# Reading a minibinder interface on a PITH domain

The surface this binder covers combines a β-strand, nearby acidic and hydrophobic side chains, and a proline-rich loop near the N-terminus. It belongs to a PITH domain-containing protein from Saccharomycetales. All structures and outcomes here come from computation, and none has been checked by experiment.

Target: MSCQHEHDHAPPPLPTNASQNLHSRIDTHRVTALNLANPTEELAHLFRNPADRNKLVPVTKSDADAQLIINIPFTNSSVKLFSIIIRSNGSDYCPRHIKLYKNDKQIDFDTNKKPLYTLEHPRVGVMYNDEEDMPESVDDEDSFVEHFLPRHKFSGVQQLTLLIEDAYGDEDETWLHYIELRGEATDLSKDPVITIYESAANPADHKKVENELKNTMGI

Starting binder, 65 residues: GETKYYVYSNGDEYYYLYVFNPDGTAYRLRFNAGFVPEPYYEEFPTVEEAIRRIRELIREGRERQ

Substituted residues always belong to the binder, and the partners they touch belong to the target. Each trial modifies the current lead, initially the starting binder, and is compared with it.

## Trial 1

In binder strand 3, T25 rests on Y117, while R28 forms a salt bridge with E146 and lies against F148. What do T25F and R28L do?

Prediction: Binding is greatly impaired, and no reliable pose emerges. Leucine cannot form the salt bridge, a plausible cause, though the bulkier F25 may contribute.

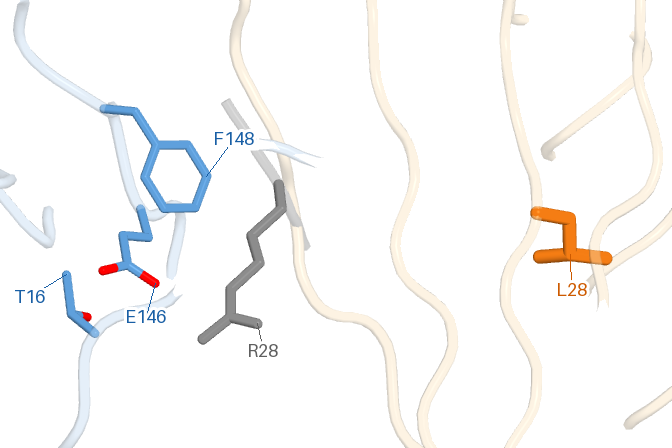
R28L overlaid on the earlier pose near T16, E146 and F148, with the old side chain gray, the new one orange and target residues blue. Dashes in these pictures mark polar contacts in a single prediction; some don't hold up in repeat predictions, and the text doesn't count them.

## Trial 2

Y41, in strand 4, touches H7 and A10, whereas Y6, E38 and Y40 have no steady partners. How do Y6H, E38Q, Y40I and Y41D fare?

Prediction: The modelled interface deteriorates sharply, leaving placement uncertain. Losing three tyrosines could disturb both target contact and the binder's own sheet.

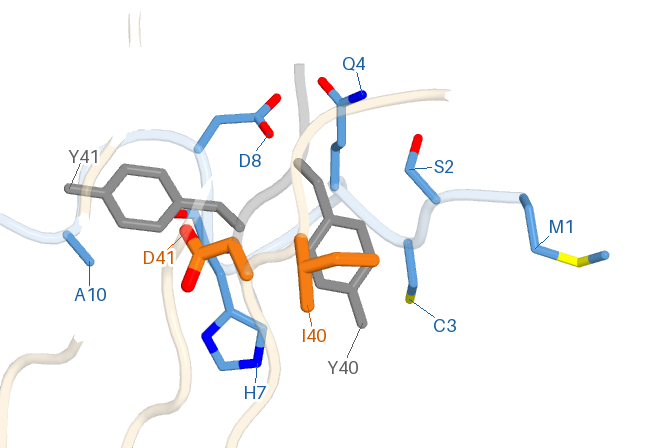
Y41D and Y40I overlaid on the earlier pose near H7, D8 and A10.

## Trial 3

L29, in strand 3, nestles against V124 and V145; loop residue E38 has no regular partner. What follows from L29N and E38D?

Prediction: Computed binding goes down, with no dependable pose. Short, polar asparagine probably covers the valines poorly.

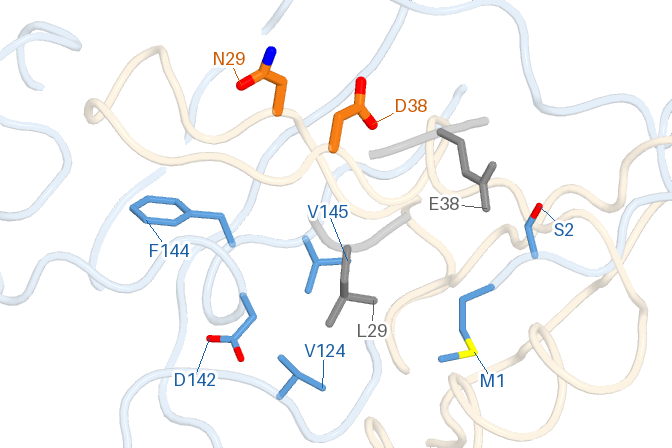
L29N and E38D overlaid on the earlier pose, with V124, D142 and V145.

## Trial 4

T25 meets Y117 and Y41 meets H7 and A10, while Y40 and E42 lack lasting contacts. What about T25H, Y40V, Y41Q and E42D?

Prediction: The modelled interaction gets much weaker and the pose is unresolved. Strand 4 again loses two aromatic rings, but their role cannot be separated from the other substitutions.

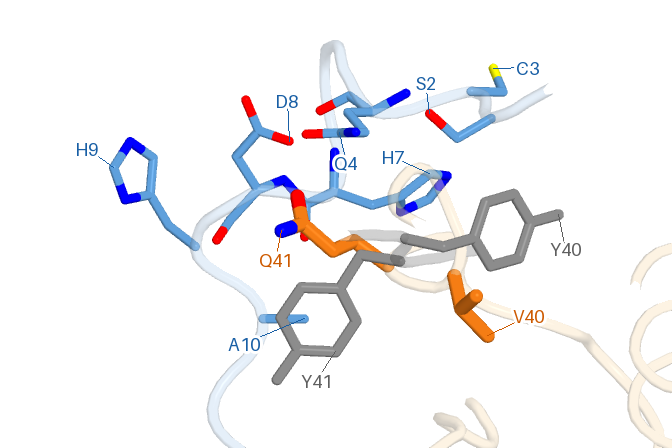
Y41Q and Y40V overlaid on the earlier pose near H7, H9 and A10.

## Trial 5

A26 pairs its backbone with F148, L29 covers V124 and V145, and N32 and E38 lack steady partners. What do A26G, L29R, N32S and E38P bring?

Prediction: Binding improves greatly, making this the current lead. In a shifted pose, R29 touches V124 and hydrogen-bonds to the D142 backbone. G26 keeps its pairing, S32 grazes E141, and binder Y14 settles against E141. Arginine's long stem and polar tip may suit this boundary between hydrophobic and acidic surface, though four substitutions share the credit.

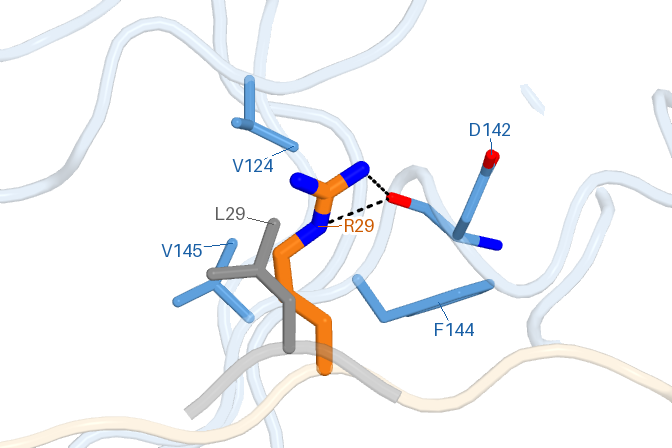
L29R beside V124, D142, F144 and V145.

## Trial 6

Neither E42 in strand 4 nor V47 in the helix holds the target. Do E42Y and V47E matter?

Prediction: The modelled interface improves, and both are carried forward. Y42 lies along Q4, H5 and E6 and hydrogen-bonds to the Q4 backbone, which may explain the gain; E47 finds no partner. As the pose shifts, binder S32 bonds to D142, while R29 and F31 release it.

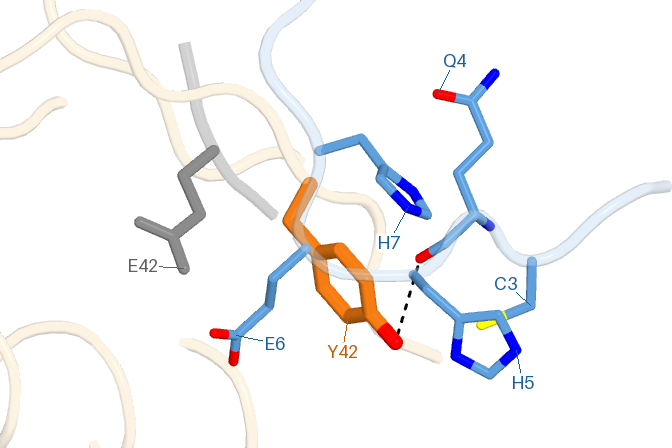
E42Y beside Q4, H5 and E6.

## Trial 7

Y27, in strand 3, sits against P122, V145 and H147, and E43 brushes the target's N-terminus. What results from Y27D and E43M?

Prediction: Computed binding drops steeply, without a trustworthy pose. A small, charged aspartate probably cannot replace a ring on this largely nonpolar patch.

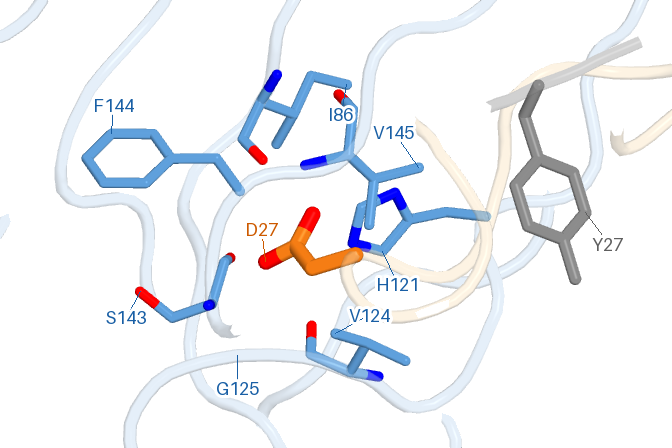
Y27D overlaid on the earlier pose near H121, V124 and V145.

## Trial 8

K4, in strand 1, has no steady contact. R30, in strand 3, forms a salt bridge with E141 but lies near the target's positive R53. How do K4W and R30Y compare?

Prediction: The modelled interaction becomes far weaker. Y30 touches E141 and F144, pairs backbones with D142 and hydrogen-bonds to E146; W4 finds nothing. Losing the salt bridge, along with a bond from binder S32 to D142, may outweigh these additions.

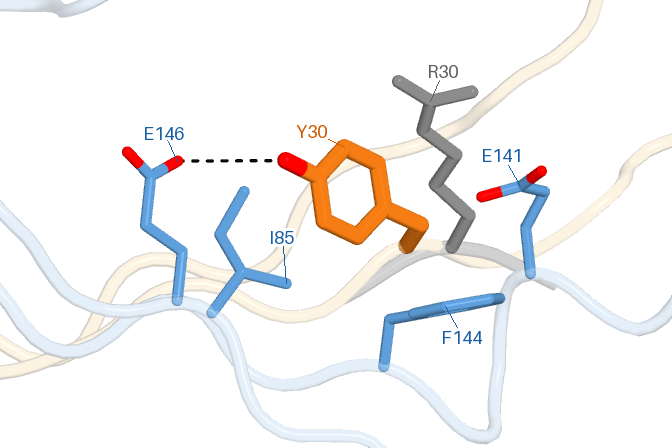
R30Y among E141, F144 and E146.

## Trial 9

Binder Y40 touches E6, and the binder's own R53, in its helix, forms a salt bridge with it. What do Y40F and R53K change?

Prediction: Computed binding is essentially unchanged, so the current lead stays. Both E6 contacts disappear, suggesting they contribute little.

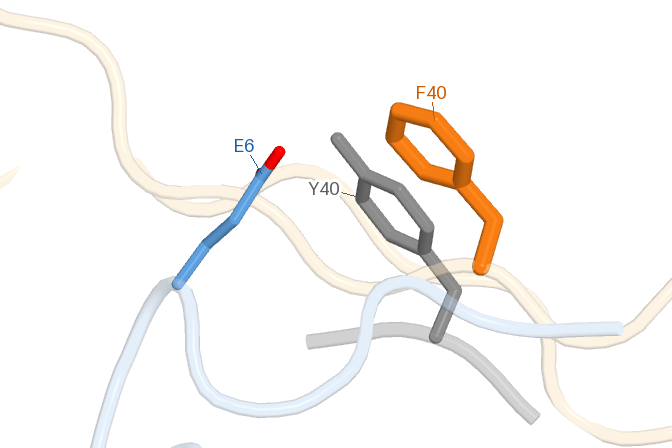
Y40F near E6.

## Trial 10

Loop residue G11 has no target partner, and G26 pairs with the F148 backbone. What is the effect of G11L and G26A?

Prediction: Binding improves, and this becomes the current lead. L11 makes no steady contact, and the restored A26 keeps the pairing. Binder R28 now lies against E146, while R29 and R30 bond to the D142 backbone and S32 lets go. Alanine favors a strand more than glycine does, which may help, but neither substitution is isolated.

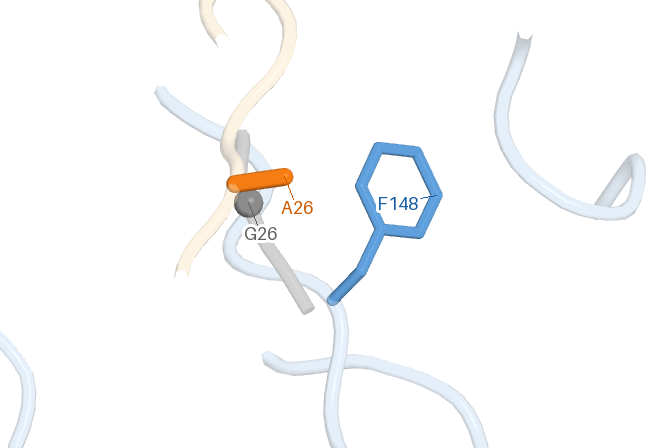
G26A beside F148.

## Trial 11

T25 rests on Y117, next to the A26 backbone bond with F148. How do T25M and A26T perform?

Prediction: The modelled interface deteriorates. T26 keeps the bond and adds contact with P13 and F148, but M25 only skims Y117, T118 and E120. The looser fit at position 25 may be responsible.

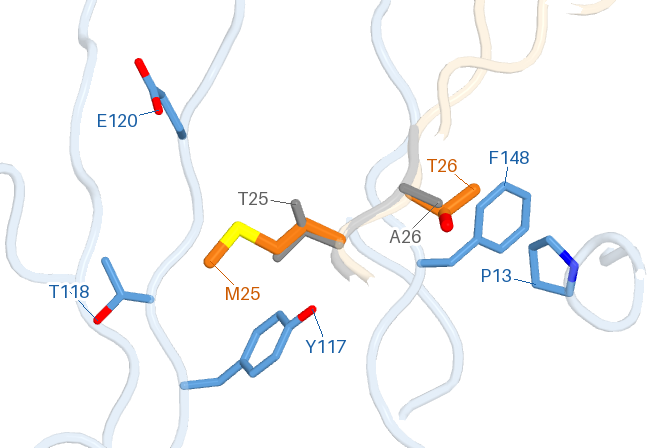
A26T and T25M with P13, Y117 and F148.

## Trial 12

Y14, in strand 2, touches E141. R28 hydrogen-bonds to T16, lies against F148 and forms a salt bridge with E146. What happens with Y14E and R28Y?

Prediction: Computed binding falls a long way. Y28 keeps the backbone pairing with E146 and reaches P13 and P15, but the salt bridge is gone, and E14 loses E141. Removing a positive charge and adding a negative one probably suits this acidic surface badly.

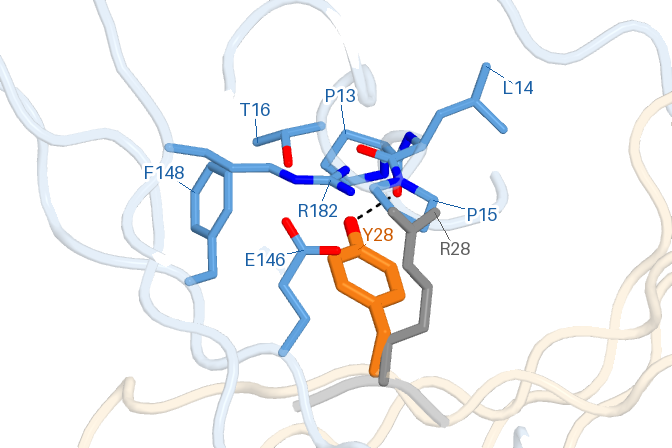
R28Y near P13, P15, E146 and F148.

## Trial 13

K4 touches H9, and R29 meets V124 and the D142 backbone. In strand 2, Y18 covers P12, P13 and F148, and F20 touches A10. What of K4R, Y18R, F20Y and R29V?

Prediction: These substitutions impair binding. R4 grazes D8, R18 loses its partners and Y20 takes over the prolines. V29 touches D142 and V145 without the hydrogen bond. Losing that bond or the Y18 ring could explain the decline.

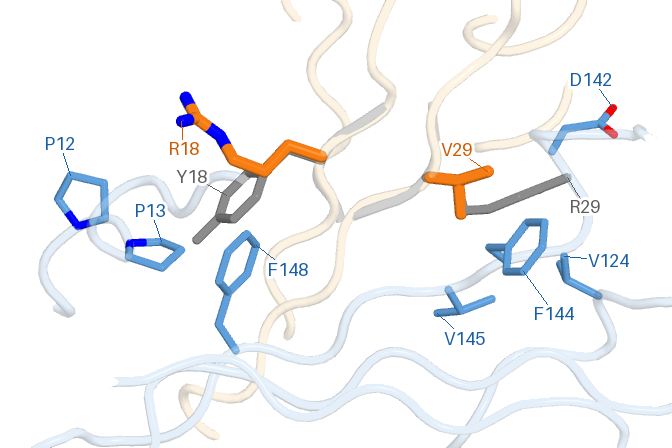
R29V and Y18R with P12, P13, D142 and V145.

## Trial 14

F20 touches A10, T25 meets Y117, Y27 covers P122, V145 and H147, and R30 engages E141 and D142. Where do F20N, T25V, Y27I and R30E lead?

Prediction: The modelled interaction weakens greatly. V25 and I27 retain their partners, while N20 has none. E30 forms a salt bridge with target R53 but abandons E141 and D142, and binder R29 loses its D142 bond. The acidic pair may be the more valuable partner.

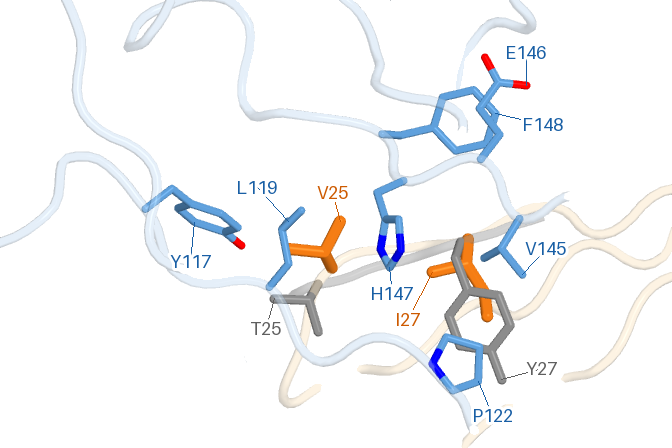
Y27I and T25V with Y117, P122, V145 and H147.

## Trial 15

K4 lies against H9, while helix residue R52 has no steady partner. What comes of K4T and R52E?

Prediction: Computed binding holds about level, and neither is kept. Neither new residue holds the target, so the H9 contact appears dispensable.

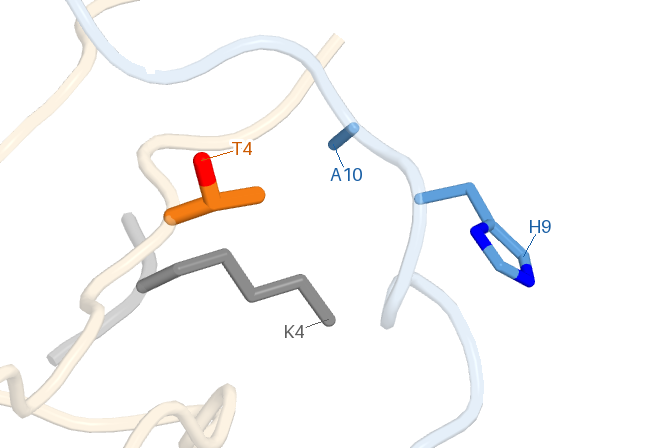
K4T near H9 and A10.

## Trial 16

A26 pairs with F148, and R29 reaches V124 and the D142 backbone. What do A26N and R29K do?

Prediction: Computed binding goes down. N26 keeps its pairing and adds contact with F148. K29 touches V124 and D142, but the D142 backbone bonds from binder positions 29 and 30 both vanish. Positive charge alone may not replace arginine's branched tip.

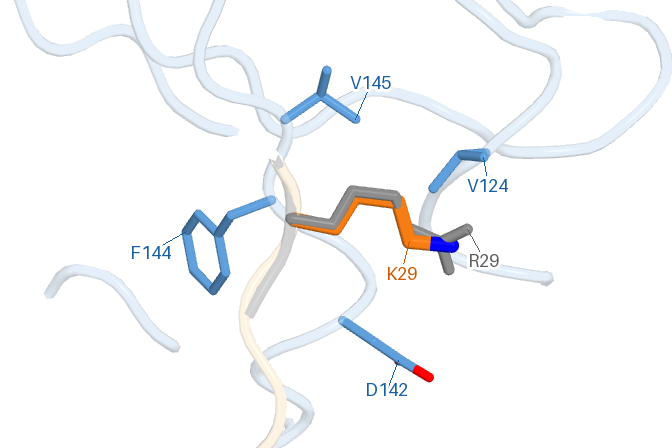
R29K beside V124 and D142.

## Trial 17

R30 forms a salt bridge with E141 and pairs with D142, which F31 also touches. How do R30Y and F31L fare?

Prediction: The modelled interface deteriorates. Y30 keeps the pairing and bonds to E146, L31 still touches D142, and binder R29 trades its D142 backbone bond for a salt bridge. As in trial 8, losing the E141 salt bridge is a likely cost.

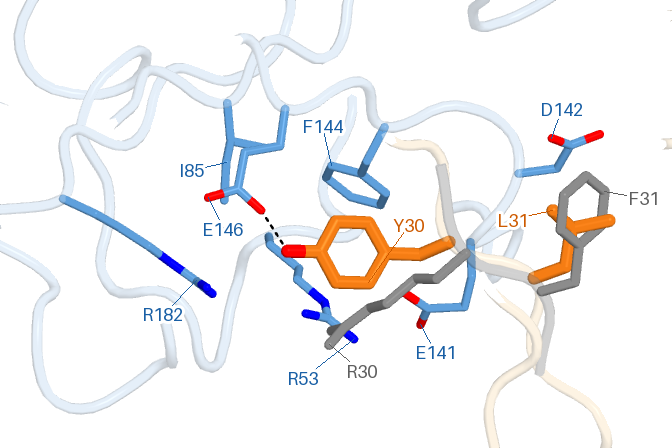
R30Y and F31L with E141, D142 and E146.

## Trial 18

F20 touches A10, and A26 pairs with F148. What follows from F20A and A26I?

Prediction: The modelled interaction is about as strong as before, so the current lead stands. A20 loses A10, while I26 keeps the pairing and adds contact with F148. The effects may be small or may cancel.

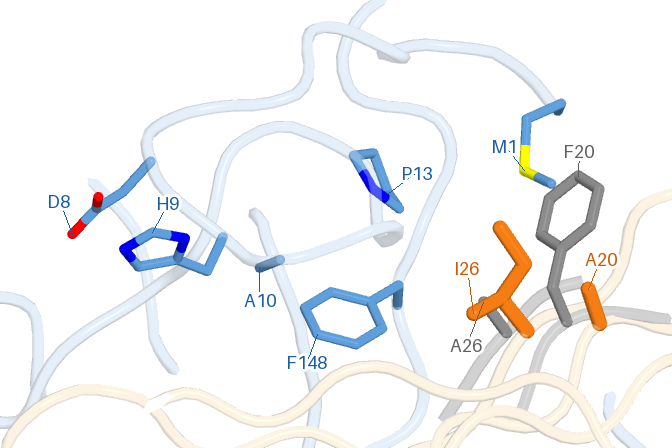
A26I and F20A with A10, P13 and F148.

## What the predictions favor

The best design comes from trial 10 and carries G11L, L29R, N32S, E38P, E42Y and V47E. Its interface is modelled with confidence, and its predicted binding is far better than at the start, although the Y42 contacts from trial 6 do not persist.

Final binder: GETKYYVYSNLDEYYYLYVFNPDGTAYRRRFSAGFVPPPYYYEFPTEEEAIRRIRELIREGRERQ

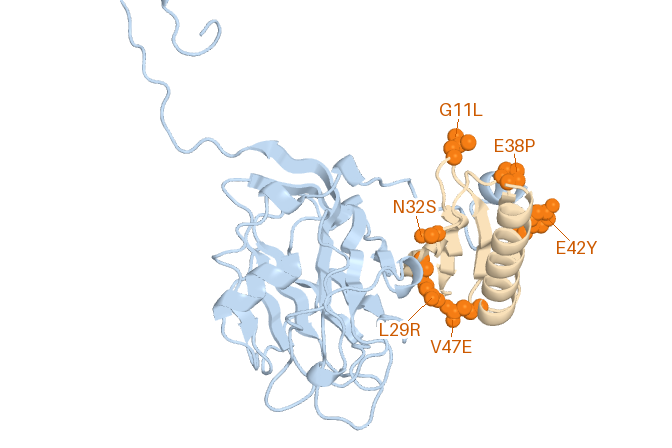
The final complex, with the target pale blue, the binder pale orange and side chains that differ from the start as orange spheres.

The predictions favor a binder strand whose positions 26, 28 and 30 pair with the backbones of target F148, E146 and D142. Arginines suit this acidic stretch: binder R28 for E146, R29 for V124 and the D142 backbone, and R30 for E141, with helix residue R55 also meeting D142.

Around them, the favored binder keeps compact T25 against Y117, aromatic Y27 over P122, V145 and H147, and Y18 on P12, P13 and F148. Alanine serves at position 26, with isoleucine apparently tolerated. Binder contacts with target E6 and H9 seem optional.

The changes to avoid are replacing the three strand arginines, even for extra contacts, and putting charges in place of Y14, Y18 or Y27. Because every trial combines substitutions, these individual preferences remain inferences.